# Nanobody mutations against a Bacillaceae ABC transporter

Target, an ABC transporter from Bacillaceae: MIEIKNIEMQFNKKVILNDFNLQIEKGDFLGILGTNGGVGGKTTLLKIIMGGMIVPNKGTIIINGEVQHITNYSLQNNMGFVPDHAILYEYLTGEEYLHFVGGMFKVSNERIKKFTETVLKDMGLIDVKDKLIKTYSHGMKQKVSIASSLIHEPKFLLLDEPLTGVDLISGKNIRNFLKQYTENGNTVIITTHLLELAHSICNKIAIIHKGKLAKIINVTDYDLEKLEKEVESIYV

Starting nanobody, numbered sequentially along the chain: EVQLVESGGGLVQAGGSLRLSCAASGSISSILATGWYRQAPGKQRVVVASIFSNGITDYSNSVKGRFTISRDNAKNTVYLQMNSLKPEDTAVYYCWLFTRGLDFYWGQGTQVTVSS

All structures and changes in binding described here were predicted, not measured.

## D58E and R100K

The mutant with D58E in CDR2 and R100K in CDR3 ranked about level with the starting design, which remained the parent. Binder D58 had packed against target Y89 and hydrogen-bonded to it, whereas the longer E58 only grazed target L88 and Y89. Lysine did not keep the salt bridge from R100 to target E96. Neither polar contact appeared essential.

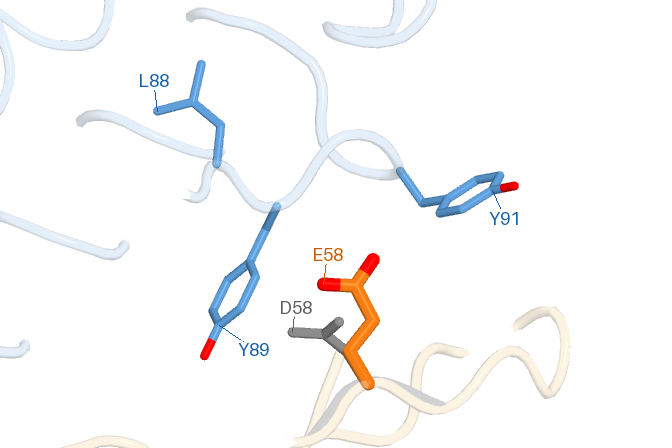
D58E near target L88, Y89 and Y91, with the old binder laid onto the new pose (old side chain gray, new orange, target blue). Here and below, any dashes link polar atoms that lie close in one sampled model; a bond that most other predictions lack is treated as absent in the text.

## A33I

A33I in CDR1 was predicted to strengthen binding and became the parent. Alanine had scarcely reached target F100, while isoleucine packed against target Y89, L92 and F100. Better filling of this hydrophobic patch probably outweighed the loss of packing between binder D58 and target Y89.

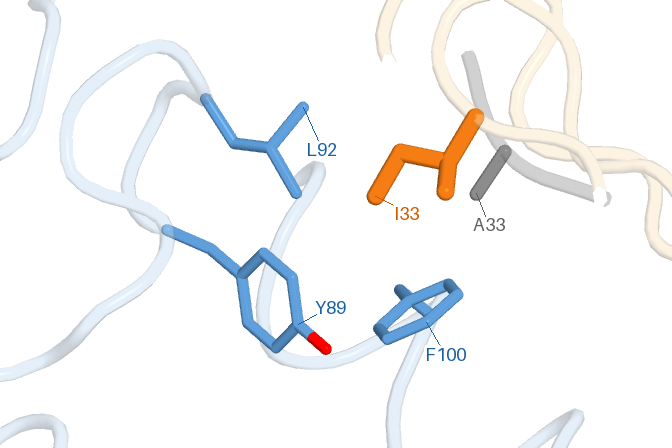
A33I with target Y89, L92 and F100.

## N54F and L102K

Combining N54F in CDR2 with L102K in CDR3 left predicted binding about unchanged, and neither was kept. F54 packed on target Y91, which asparagine had only brushed. K102 formed a salt bridge with target E95 and still met H99, but gave up leucine's contact with E96. Nearby losses, including binder I33 against target L92, may have offset the new contacts.

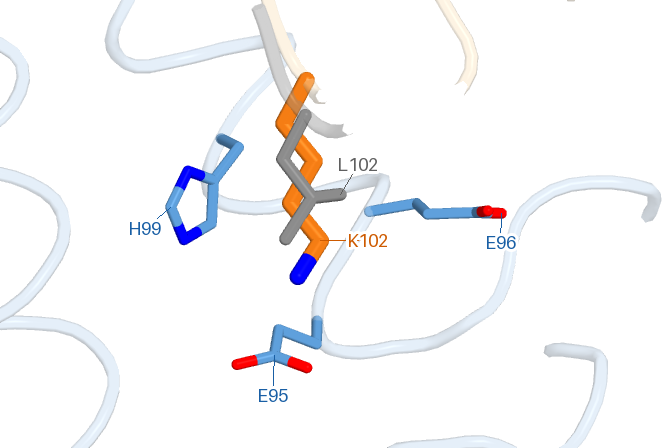
L102K with target E95, E96 and H99.

## F52V and F98G

F52V in CDR2 together with F98G in CDR3 ranked far lower than the parent. Binder F52 had rested on target Y89, and F98 on the target helix at E96, H99 and F100. The mutant could not be placed reliably, so its contacts were unknown, but removing both rings plausibly cost too much hydrophobic surface.

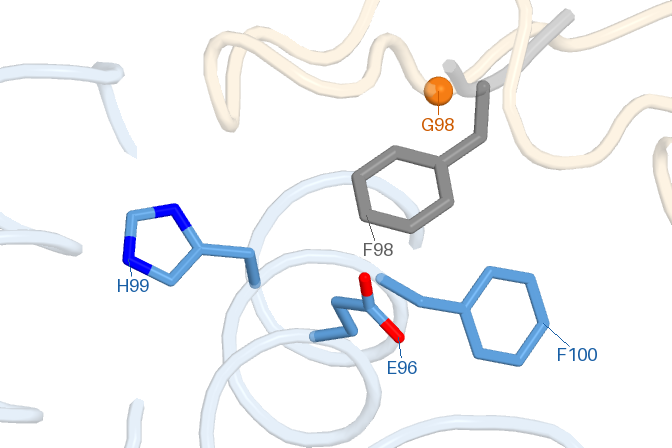
F98G with target E96, H99 and F100.

## I33L and R100K

Pairing I33L with R100K gave a predicted gain, and both were carried forward. L33 retained target Y89 and F100 but not L92, and binder S50 gained packing on target Y89. K100 again lacked arginine's salt bridge to target E96. Leucine's shape may have suited the aromatic patch better, but the contacts did not clearly explain the gain, and neither mutation was tested alone.

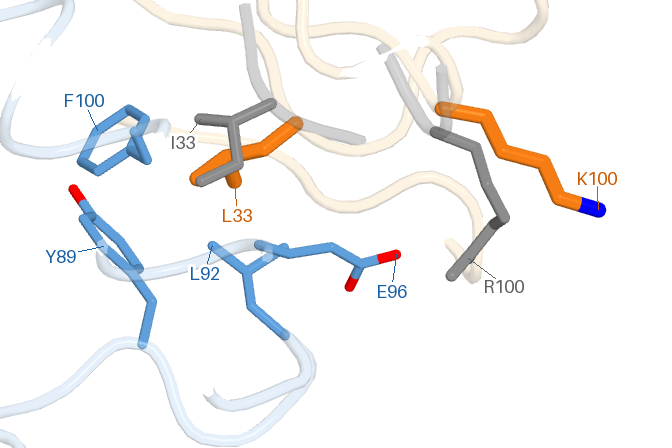
I33L and R100K with target Y89, L92, E96 and F100.

## L33F and L102I

The L33F and L102I mutant was a poorer predicted binder. F33 reached target L92 as well as Y89 and F100, but binder S50 lost its packing on target Y89. I102 kept only target H99, where leucine had also covered E95 and E96. Crowding by the ring or the reduced reach of the beta-branched side chain could have been responsible.

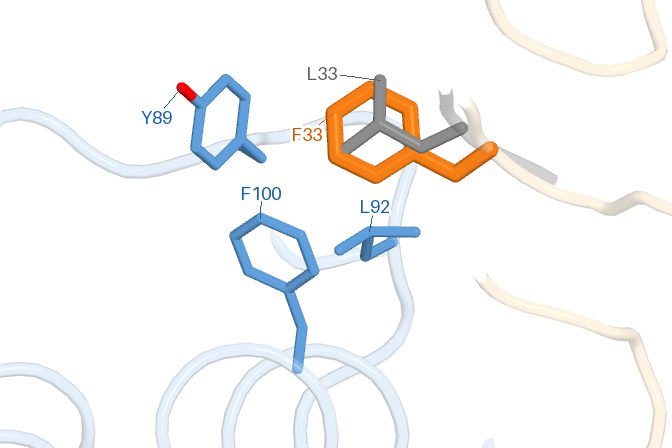
L33F with target Y89, L92 and F100.

## N54Q and F98L

N54Q with F98L made little difference to the ranking, so the parent stayed. Q54 lost a marginal contact with target Y91. L98 held only target F100, whereas phenylalanine had also met L92, E96 and H99. Gains elsewhere may have compensated: binder R45 hydrogen-bonded to the backbone of target M104, binder W96 packed on that methionine, and binder S50 hydrogen-bonded to target Y89.

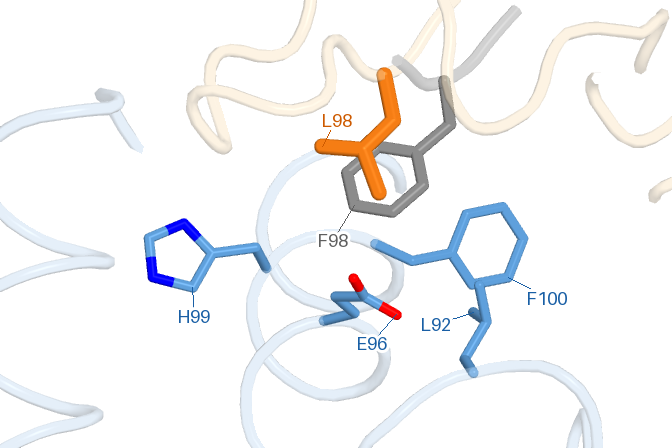
F98L with target L92, E96, H99 and F100.

## N54V and F104Y

A large predicted loss followed from N54V in CDR2 and F104Y in CDR3. V54 packed on target Y91, Y104 met the same target residues as phenylalanine (F100, G103 and M104), and binder S50 came off target Y89. These contacts did not explain so large a drop. One possibility was the cost of burying an unpaired hydroxyl against a nonpolar helix face.

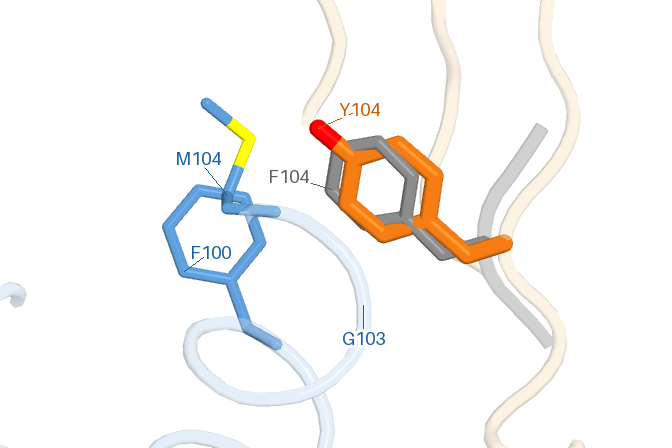
F104Y with target F100, G103 and M104.

## I56L and F98Y

I56L in CDR2 plus F98Y was predicted to destabilize the complex greatly. L56 lay against target Y91, as isoleucine had. Y98 kept target E96, H99 and F100 and added a hydrogen bond to the E96 backbone, but lost target L92. The new bond may not have repaid the desolvation of the hydroxyl, although I56L could also have contributed.

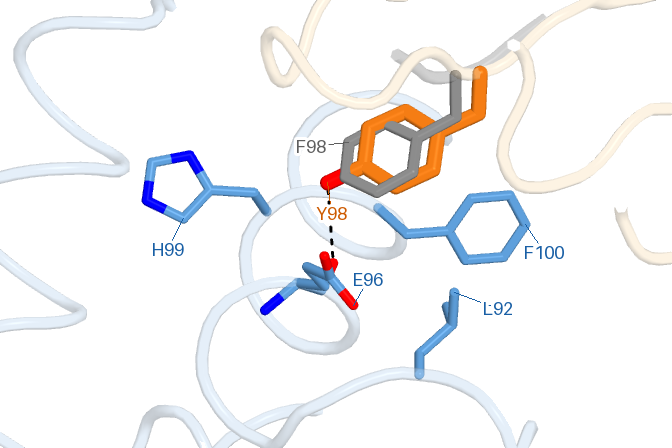
F98Y with target L92, E96, H99 and F100.

## F98S and L102S

With F98S and L102S in CDR3, the mutant ranked far lower. S98 made no lasting contact where the ring had spanned target L92, E96, H99 and F100. S102 made a backbone hydrogen bond to target H99 and touched K113, but left E95 and E96. The small polar side chains probably could not replace the lost packing along the helix.

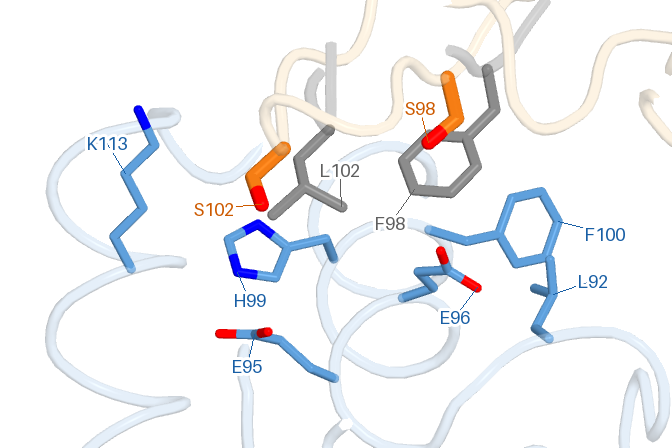
F98S and L102S with target L92, E95, E96, H99, F100 and K113.

## L32V and F52Y

L32V in CDR1 and F52Y in CDR2 produced a better predicted binder, which became the parent. Y52 preserved the ring's packing on target Y89, Y91 and L92 and added a hydrogen bond to the backbone of target E90. The shorter V32 largely withdrew from target L92 and E96, while binder L33 picked up target L92. Anchoring the ring to the loop backbone was a plausible source of the gain, though F52Y was not isolated.

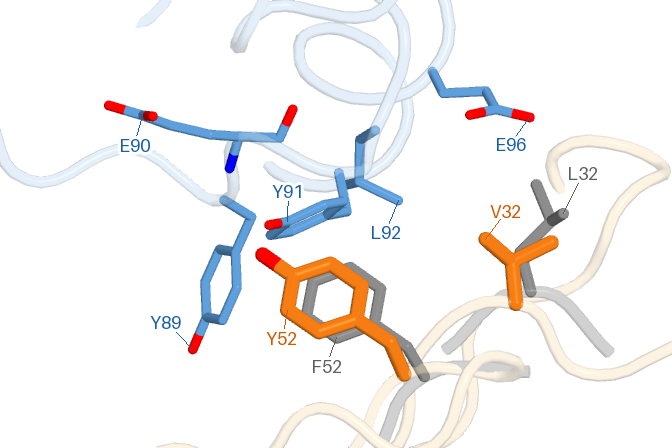
L32V and F52Y with target Y89, E90, Y91, L92 and E96.

## L102P

L102P alone was predicted to be roughly neutral and was not adopted. Proline stayed against target H99 but lost leucine's contacts with target E95 and E96. Either those mattered little, or a stiffer CDR3 made up for them.

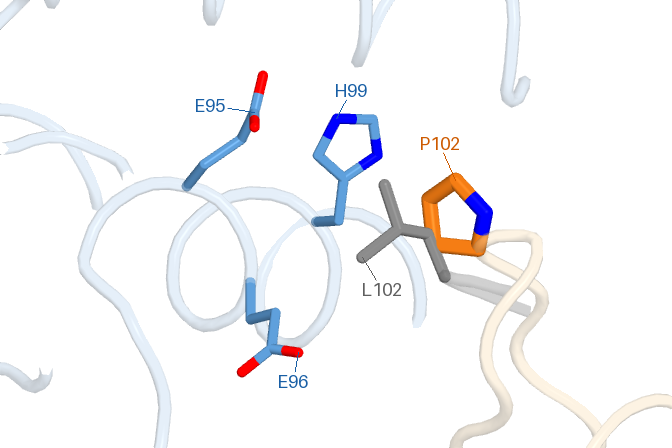
L102P with target E95, E96 and H99.

## Y52A

The single mutation Y52A was predicted to weaken binding. Alanine kept target Y91 but lost Y89, L92 and the hydrogen bond to E90, and binder L33 also slipped off target L92. This supported a role for the tyrosine, without separating its ring from its hydroxyl.

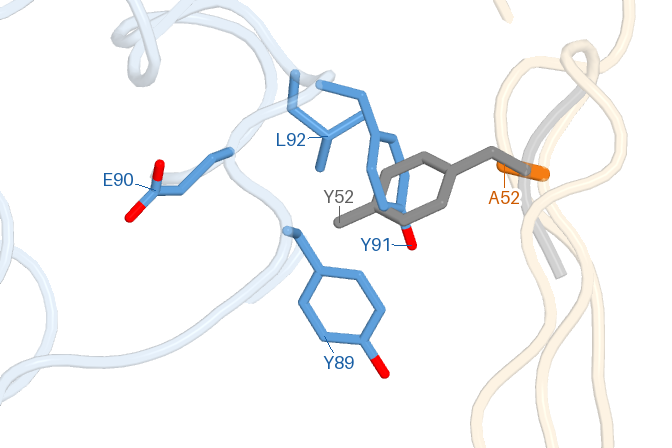
Y52A with target Y89, E90, Y91 and L92.

## L33G and Y52W

L33G combined with Y52W gave a much poorer predicted binder. Glycine lost all of leucine's packing on target Y89, L92 and F100. W52 covered those residues and target Y91, and hydrogen-bonded to Y91 instead of the E90 backbone. The larger ring apparently could not make up for the emptied position 33, or itself fitted poorly.

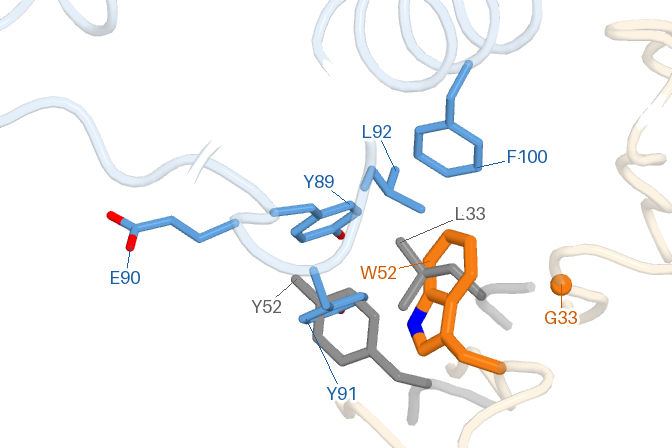
L33G and Y52W with target Y89, E90, Y91, L92 and F100.

## L33I and Y52F

Restoring two earlier residues through L33I and Y52F lowered the ranking. I33 contacted target Y89 and F100 but missed L92, and F52 kept its packing without the hydrogen bond to target E90. The result fitted a preference for leucine and tyrosine here, but did not show which mattered more.

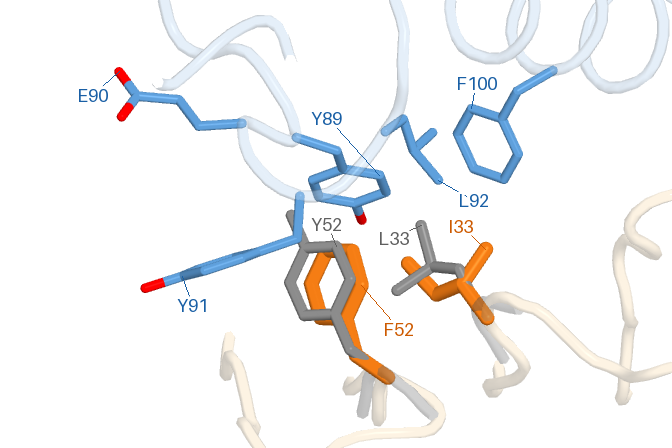
L33I and Y52F with target Y89, E90, Y91, L92 and F100.

## L32V, A33L, F52Y and R100K: the final design

The best design carried these four mutations and ranked far higher than the start, with a confidently predicted interface. In its model, binder K100 did form a salt bridge with target E96, unlike in earlier ones.

Final sequence: EVQLVESGGGLVQAGGSLRLSCAASGSISSIVLTGWYRQAPGKQRVVVASIYSNGITDYSNSVKGRFTISRDNAKNTVYLQMNSLKPEDTAVYYCWLFTKGLDFYWGQGTQVTVSS

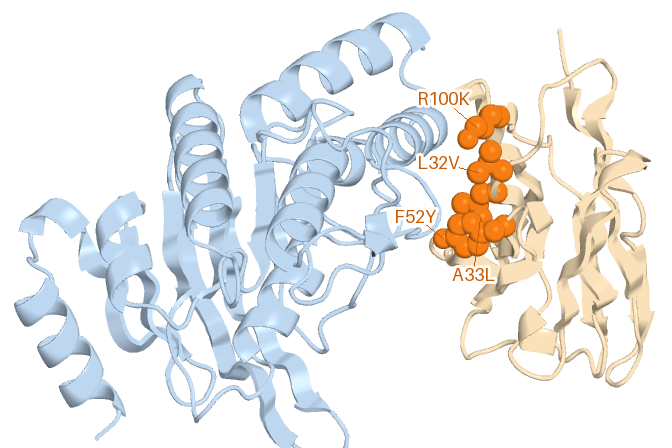
The whole final complex, with the target pale blue, the binder pale orange and the side chains changed by L32V, A33L, F52Y and R100K as orange spheres.

The predictions favored close hydrophobic packing on the target's Y89–L92 loop and the adjoining helix. At the loop, they favored a medium aliphatic side chain at binder position 33, preferably leucine, and a tyrosine at 52 that both packed and bonded to the backbone, with I56 against target Y91. Along the helix, they favored phenylalanines at binder positions 98 and 104 around target F100, supported by binder L102 and framework W96 and W106. Leucine at 98 and lysine or proline at 102 appeared in neutral mutants, and salt bridges brought no evident advantage.

The predictions argued against shrinking binder positions 33, 52 or 98 to very small residues. Tyrosine at 98 or 104 also looked risky, although each was tested only alongside another mutation.